# Fitting a minibinder to a lysine-rich helical surface

Lysine poses a double problem for a binder: its tip carries a positive charge, while its long stem is greasy. This site on the translationally-controlled tumor protein homolog from Neurospora crassa mixes several lysines with nonpolar and small polar residues, and the binder is a three-helix protein of 68 residues. Every structure here is computed, and every verdict on binding comes from a prediction, not a measurement.

Target sequence: MLIYSDIITGDEIISDSYDLKEVDGIAYEVDCAMIEEGAVQVDIGANASAEEADEALDDGVVKVNNVVHSFRLQSTQFDKKGYLVYLKGYMKSVKNALKEQGKSDEEIKDFETKASAFAKNVILAKFKDWEFYTGESMNPDGMVVLLNYREDGTTPYVVVWKHGLKETKV

Starting binder: PSKEEIADALMERFGSSFDFTIAYLKFKVALEEYIRSGGDPATRRELEREFAEILKEARAFLRYLDNQ

The two are predicted to dock like this:
């Protein structure tokens, strides 16, 4: 099992228990699920033809995002200006980490090009749709995990920066 | 330097420079705020400050070209 930790803070962010889908050569997308916390699974059988059930039947059950819960990710908030200030500092830290790892000038330029494009075309293009999470430590210098919903409006997913993660085999 | 070499340098500078991209995006946000505020003096000053950062990056690029 591989744990992917924040290279800056050491916070655990995600693991290979989840399907990491690389996008744009710069990030991983991970589909999440809303799960019930503390509820006993009731085997109701395979009958899915019933109309949507009464909401009152969920009394005492809390639904949580499985990734947010498992990795103790902490909600935070940004406006556009604050996020851009944060991102500049974060990306400088990631770039410095890549240099310390011995990455070539070409690899670092590739990283900067792809990060620039993702920030502009993906993050800022629909900025109001993103939710933001820190790792467990809430360290402001670390990765901010992005959360959004798929086009179906109900499937949450997170986005994490590929170059901001380090692997630990457990 | 040839026109093609200059064009390639411009594309590399703007397409690969994260600092330039951030400056551009901050300028765009400041412009949106200035427009939304109806030209409020505080948002105007912020916009002017962000534009100065764009000019700083452009001047750095011109110095780069001068040293080729």
């Amino acid at each position: 099992m591989l744990i992917y930790s924040d290279i800056i803070t050491g916070d655990e962010i995600i693991s290979d228990s989840y399907d990491l889908k690389e996008v744009d050569g710069i990030a991983y997308e991970v589909d999440c699920a809303m799960i019930e916390e503390g509820a006993v699974q009731v085997d109701i059988g395979a009958n899915a033809s019933a109309e949507e059930a009464d909401e009152a039947l969920d009394d005492g059950v809390v639904k949580v995002n499985n990734v947010v819960h498992s990795f103790r990710l902490q909600s935070t908030q940004f406006d556009k200006k604050g996020y851009l200030v944060y991102l500049k500092g974060y990306m400088k830290s990631v770039k410095n980490a890549l240099k310390e790892q011995g990455k070539s000038d070409e690899e670092i330029k590739d990283f900067e090009t792809k990060a620039s494009a993702f920030a502009k075309n993906v993050i800022l293009a629909k900025f109001k749709d993103w939710e933001f999470y820190t790792g467990e430590s809430m360290n402001p210098d670390g990765m901010v995990v992005l959360l959004n919903y798929r086009e179906d409006g109900t499937t949450p997913y997170v986005v994490v920066w590929k170059h901001g993660l380090k692997e630990t085999k457990v | 330097p040839s026109k093609e070499e200059i064009a390639d340098a411009l594309m590399e500078r703007f397409g690969s420079s994260f600092d330039f991209t951030i400056a551009y995006l901050k300028f765009k946000v400041a412009l949106e705020e200035y427009i939304r505020s109806g030209g409020d003096p505080a948002t105007r000053r912020e916009l002017e400050r962000e534009f100065a950062e764009i000019l700083k990056e452009a001047r750095a690029f011109l110095r780069y070209l001068d040293n080729q």

Each mutant is made from the incumbent, the best design so far, and compared with it. Residues belong to the binder unless marked as the target's.

## The second helix and its flanks

Problem: Does Ile22→Leu + Glu32→Tyr + Glu46→Trp reduce affinity for the target?

Solution: Yes, predicted affinity falls sharply. In the incumbent, Ile22 rests against target Lys88, while Glu32 and Glu46 form salt bridges with target Lys80 and Lys81. The mutant cannot be placed reliably, perhaps because neutral rings cannot replace those charge pairs.

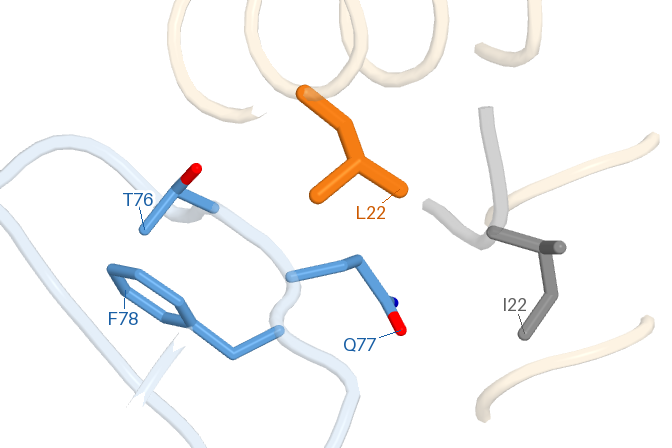
Ile22→Leu near target Thr76, Gln77 and Phe78, with the old binder overlaid on the new pose, the old side chain gray, the new orange and target residues blue. Here and below, any dashes link polar atoms that lie close in one sampled model; the text follows the consensus of the predictions, so the two can differ.

Problem: Is the binder worse than the incumbent after Arg36→Glu + Thr43→Ser?

Solution: No, it is predicted to bind about the same. Neither position steadily touches the target before or after. Val29 and Glu33 gain contact with target Lys81, to no evident benefit.

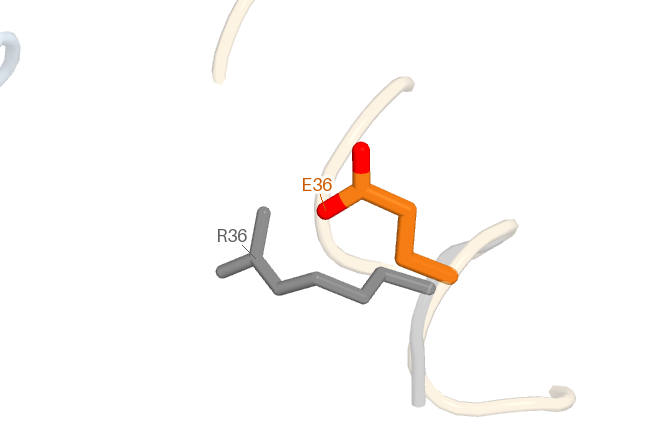
Arg36→Glu, with no target residue near enough to draw.

Problem: Is Ser16→Gln + Phe18→Leu + Glu46→Tyr a gain or a loss for binding?

Solution: A large predicted loss, with no dependable pose. Ser16 only grazes the target in the incumbent, but Phe18 nestles among target Leu87, Met91, Glu112, Ala115 and Ser116. Leucine may fill that space poorly, though losing the Glu46 salt bridge could also matter.

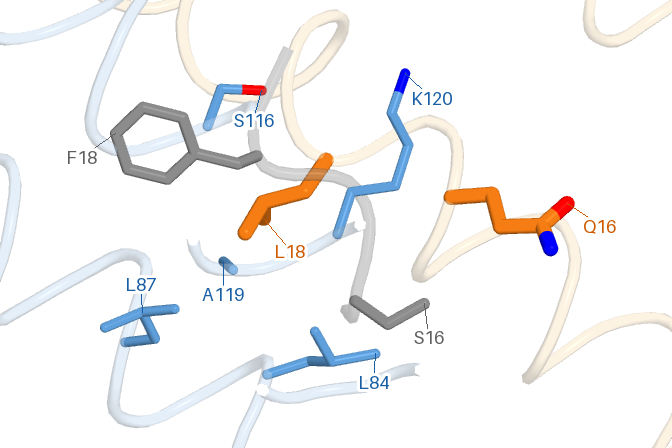
Phe18→Leu + Ser16→Gln near target Leu84, Leu87 and Ser116, with the old binder overlaid on the new pose.

Problem: Would swapping the incumbent for Ser16→Asn + Ile22→Phe improve binding?

Solution: No, the prediction is a sideways move. Asn16 now meets target Thr113 and makes a backbone hydrogen bond to target Ser116, while Phe22 reaches target Leu84 and Leu87 as well as Lys88. Phe18 shifts off target Leu87 and Ser116, which may offset these additions.

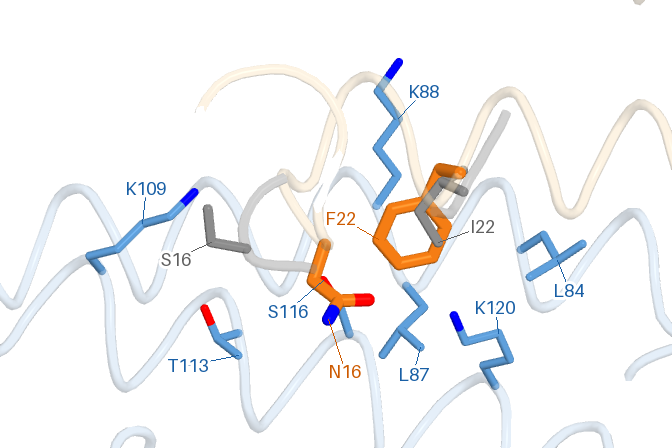
Ser16→Asn + Ile22→Phe with target Leu84, Leu87, Lys88, Thr113 and Ser116.

Problem: Does Val29→Asp + Glu46→Tyr give better affinity than the incumbent has?

Solution: No, predicted affinity is poorer, and the pose is uncertain. The mutant gives up both the valine against target Lys80 and the acid paired with target Lys81. Either could be responsible.

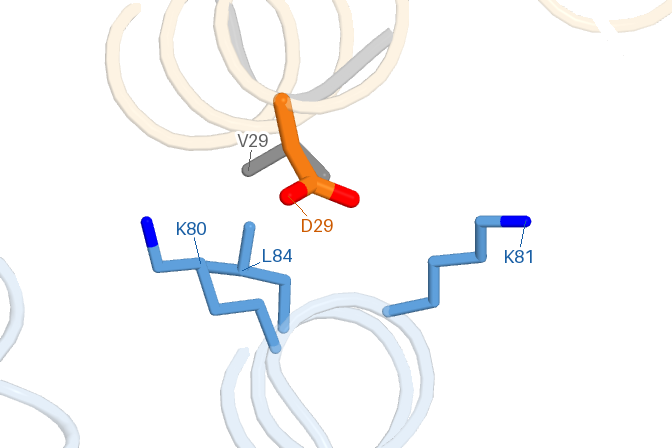
Val29→Asp with target Lys80, Lys81 and Leu84.

## The rim and the middle of the binding face

Problem: Asp40→Ser + Glu50→Ala: keep or toss?

Solution: Keep; predicted binding improves greatly, and this becomes the incumbent. Neither position holds the target before or after, so the effect looks indirect. Met11 gains contact with target Lys120, Phe18 a backbone hydrogen bond to target Ser116, and Glu57 a salt bridge with target Lys88, while the Glu46 bridge disappears. The binder may be settling differently.

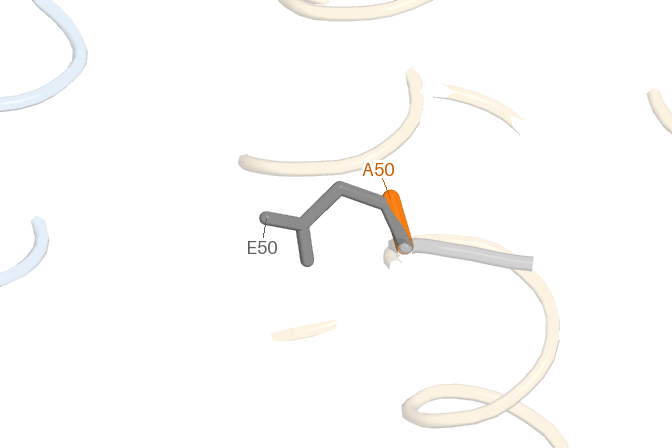
Glu50→Ala, with no target residue near enough to draw.

Problem: Does Lys26→Leu + Ser37→Thr reduce affinity?

Solution: No, predicted affinity rises, and both changes carry forward. Lys26 touches target Leu84, whereas Leu26 also reaches target Lys81; position 37 stays clear of the target. Leucine plausibly suits the lysine stem while removing a positive charge from a positive neighborhood.

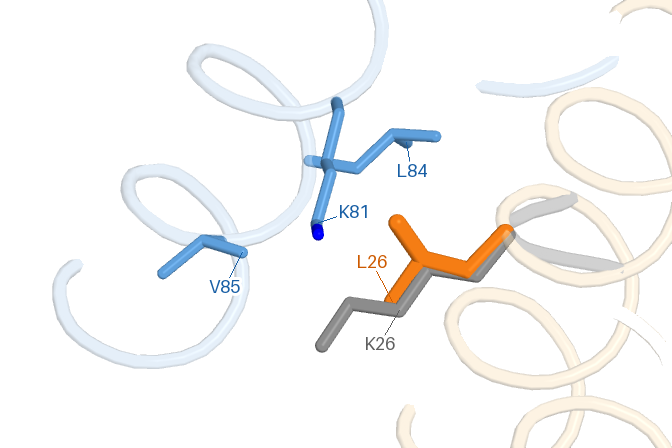
Lys26→Leu with target Lys81, Leu84 and Val85.

Problem: Is the binder worse after Leu26→Tyr + Val29→Trp?

Solution: Yes, it is predicted to bind far worse. Trp29 adds target Lys81 to its contact with target Lys80, but Tyr26 only brushes leucine's former partners. Phe18 also loses its backbone hydrogen bond, suggesting that the two bulky rings together displace the binder.

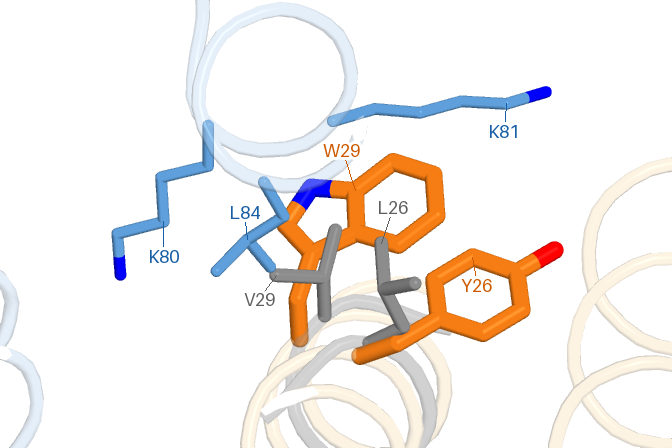
Leu26→Tyr + Val29→Trp with target Lys80, Lys81 and Leu84.

Problem: Is Met11→Tyr + Ser40→Asp + Phe61→Tyr a gain or a loss?

Solution: A slight predicted gain, making this the incumbent. Tyr11 lies against target Lys120 as methionine does, and the restored Asp40 makes no steady contact. Position 61, previously unengaged, now hydrogen-bonds to target Lys109, so its added hydroxyl may contribute.

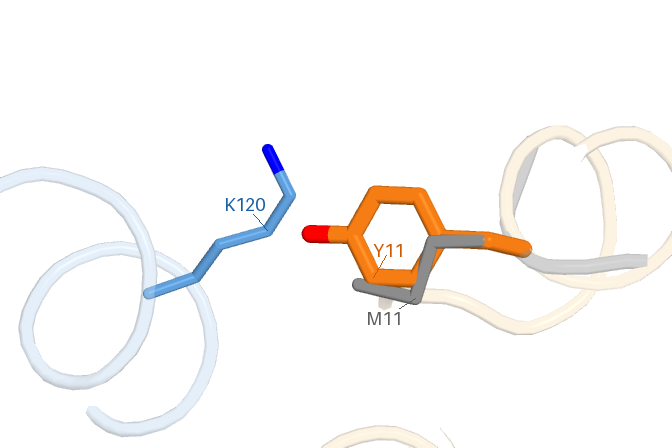
Met11→Tyr with target Lys120.

## The second helix and the framework around it

Problem: Would swapping the incumbent for Thr21→Gln + Ile22→Trp + Val29→Asp improve binding?

Solution: No, it is a large predicted setback. Gln21 adds a hydrogen bond to target Ser116, Trp22 spreads onto target Leu84 and Leu87, and Asp29 stays against target Lys80 without a salt bridge. Meanwhile Tyr11, Ser16 and Phe18 each lose a partner, so local additions may cost the wider fit.

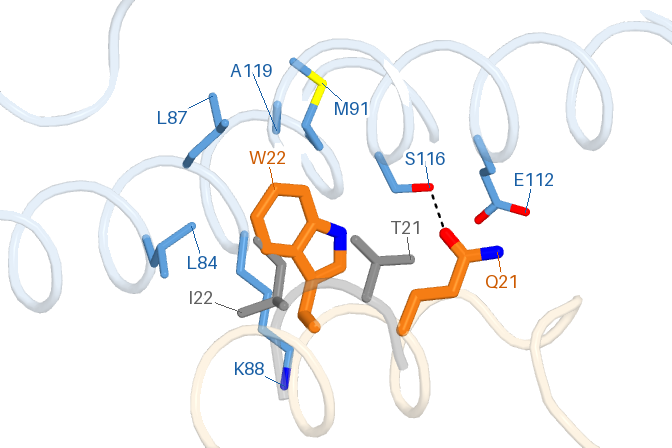
Thr21→Gln + Ile22→Trp with target Leu84, Leu87, Lys88 and Ser116.

Problem: Does Phe14→Tyr + Asn67→Ser give better affinity?

Solution: No, computed affinity is about equal. Neither position engages the target in either form. Leu25 gains target Ala119 and Tyr61 loses its hydrogen bond, which suggests that bond is dispensable.

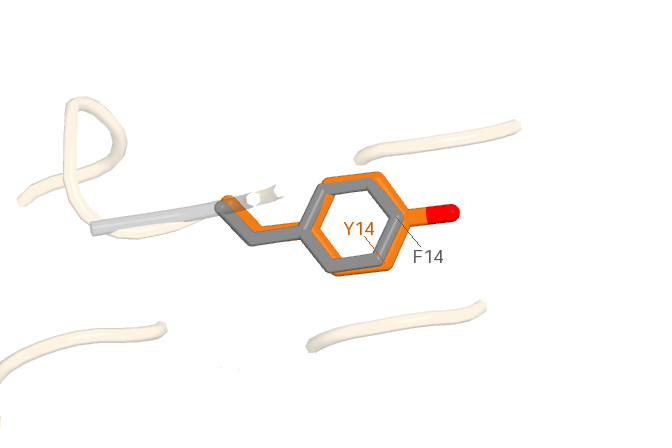
Phe14→Tyr, with no target residue near enough to draw.

Problem: Phe14→Tyr + Ile54→Val: keep or toss?

Solution: Either; predicted binding is essentially unaffected, so the incumbent stays. Both are conservative changes at positions with no lasting target contact.

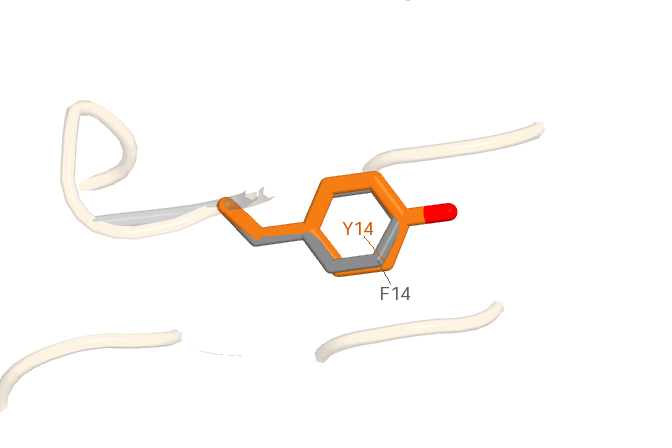
Phe14→Tyr in this mutant, again with no target residue in range.

Problem: Does Ile22→Met + Glu32→Ile reduce affinity?

Solution: Yes, predicted affinity drops steeply. Met22 adds target Leu84 and Leu87, but Ile32 abandons the salt bridge with target Lys80, and Ser16 and Tyr24 lose their packing. The missing charge pair is a plausible cause, even though Glu46 bridges to target Lys81 again.

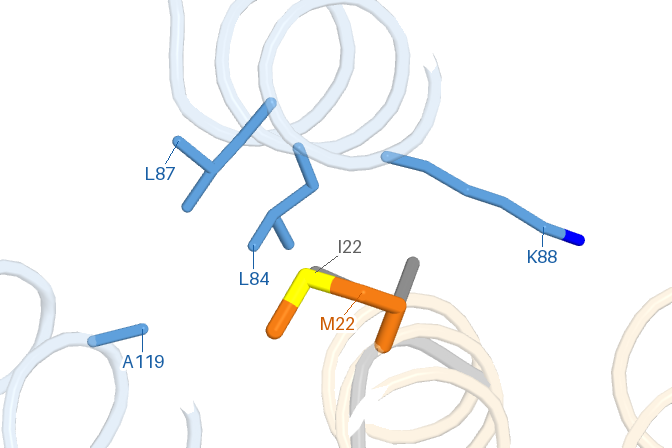
Ile22→Met with target Leu84, Leu87, Lys88 and Ala119.

## The first loop and the helical turns beyond it

Problem: Is the binder worse after Ser16→Gln + Tyr24→Glu?

Solution: Yes, it is modelled as far worse. Gln16 keeps contact with target Thr113, and Glu24 trades ring packing on target Lys120 for a salt bridge. However, Tyr11 leaves that lysine, the like-charged Lys28 sits close to it, and the Glu32 bridge breaks. A new charge pair apparently need not repay such disruption.

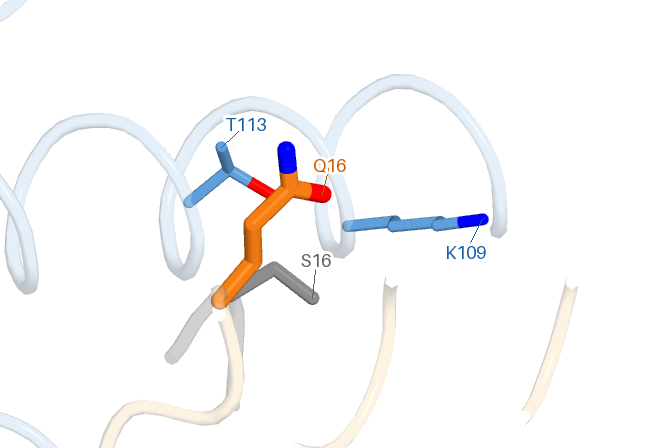
Ser16→Gln with target Lys109 and Thr113.

Problem: Is Phe18→Arg + Ile22→Gln + Glu32→Thr a gain or a loss?

Solution: A heavy predicted loss, leaving no trustworthy pose. Two nonpolar contact residues turn polar or charged, and the acid facing target Lys80 is gone. Arginine probably suits the greasy patch at target Leu87 and Met91 poorly, though its share cannot be separated.

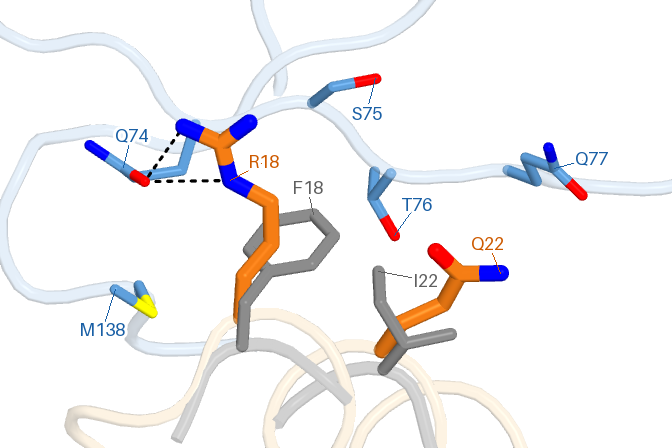
Phe18→Arg + Ile22→Gln near target Gln74, Thr76 and Met138, with the old binder overlaid on the new pose.

Problem: Would swapping the incumbent for Thr21→Tyr + Leu26→Phe improve binding?

Solution: No, a major setback is predicted. Tyr21 still meets target Ser116, and Phe26 adds target Val85. But Phe18 loses its backbone hydrogen bond, and Tyr11 moves from target Lys120 to target Glu106 and Lys109, as though added bulk shifts the binder.

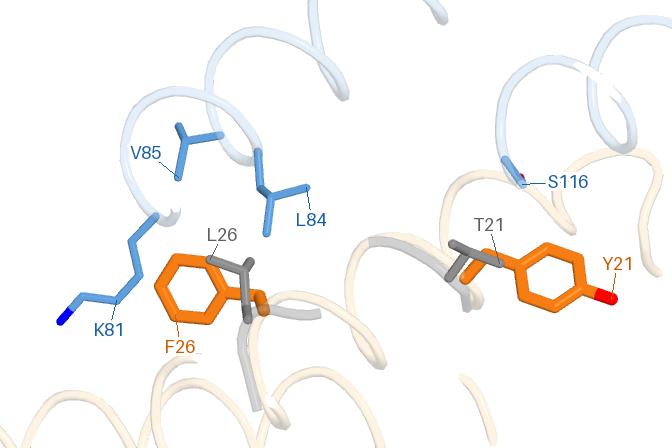
Thr21→Tyr + Leu26→Phe with target Lys81, Leu84, Val85 and Ser116.

Problem: Does Leu26→Phe + Glu53→Gln give better affinity?

Solution: No, expected affinity is about equal. Phe26 keeps target Lys81 and Leu84 and again adds target Val85, while position 53 remains unengaged. Since phenylalanine is tolerated here, Tyr21 is the likelier culprit in the previous mutant.

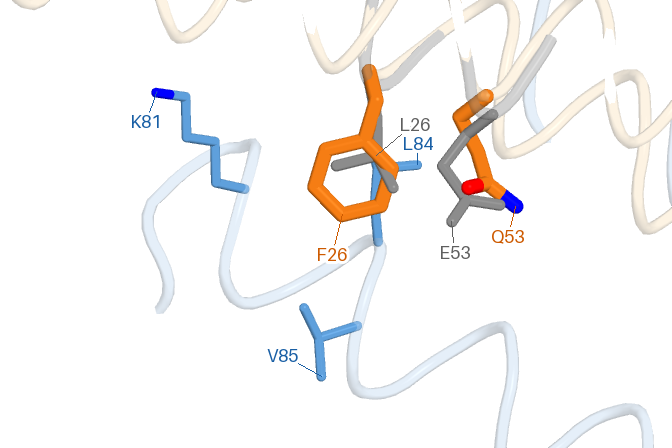
Leu26→Phe + Glu53→Gln with target Lys81, Leu84 and Val85.

Problem: Gly15→Lys + Leu26→Glu: keep or toss?

Solution: Toss; predicted binding worsens. Position 15 only skims target Ser116 either way. Glu26 retains target Leu84 but loses target Lys81, and Glu57 no longer bridges to target Lys88. Position 26 seems to prefer a nonpolar side chain to either charge.

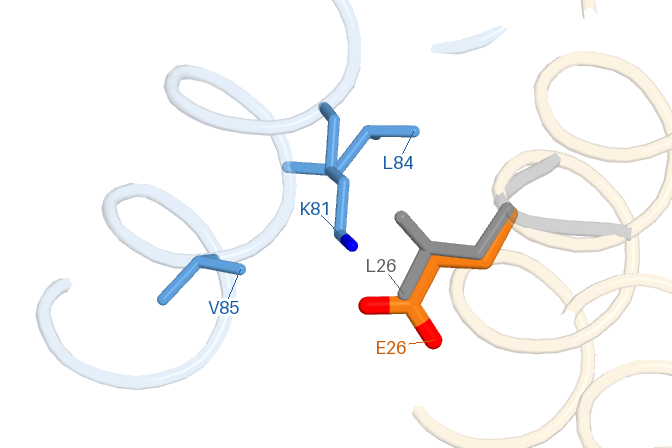
Leu26→Glu with target Lys81, Leu84 and Val85.

## The whole interface

The best design overall carries Met11→Tyr + Lys26→Leu + Ser37→Thr + Glu50→Ala + Phe61→Tyr. It is predicted to bind far better than the start, with a confidently modelled interface.

Final binder: PSKEEIADALYERFGSSFDFTIAYLLFKVALEEYIRTGGDPATRRELERAFAEILKEARAYLRYLDNQ

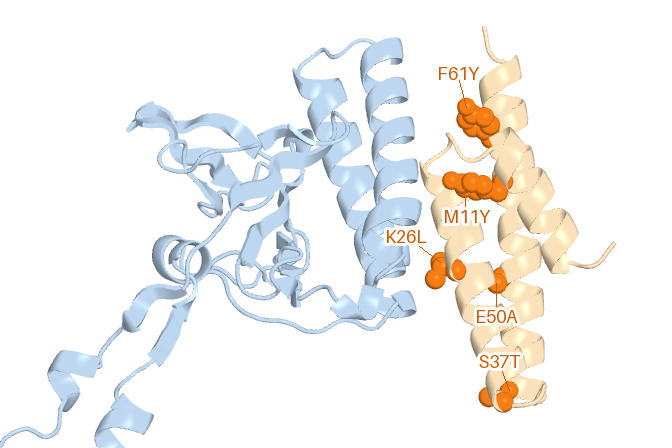
The final complex, with the target pale blue, the binder pale orange and side chains that differ from the start as orange spheres.

The predictions favor a largely nonpolar stripe along the second helix: Phe18 against target Leu87 and Met91, with Ile22, Tyr24, Leu25, Leu26 and Val29 covering target Leu84 and the nearby lysines. Phenylalanine appears tolerated at 22 or 26, without benefit. Small polar residues at 16 and 21 suit target Thr113 and Ser116. Around this stripe, Glu32 and Glu57 pair with target Lys80 and Lys88, while Tyr11 and Tyr61 meet target Lys120 and Lys109. Positions outside the contact face, such as 50, may also influence the fit.

The predictions disfavor replacing Phe18 or Glu32, placing acids at 24, 26 or 29, enlarging position 21, and putting large rings at 26 and 29 together. Because every mutant combines changes, each of these preferences remains an inference.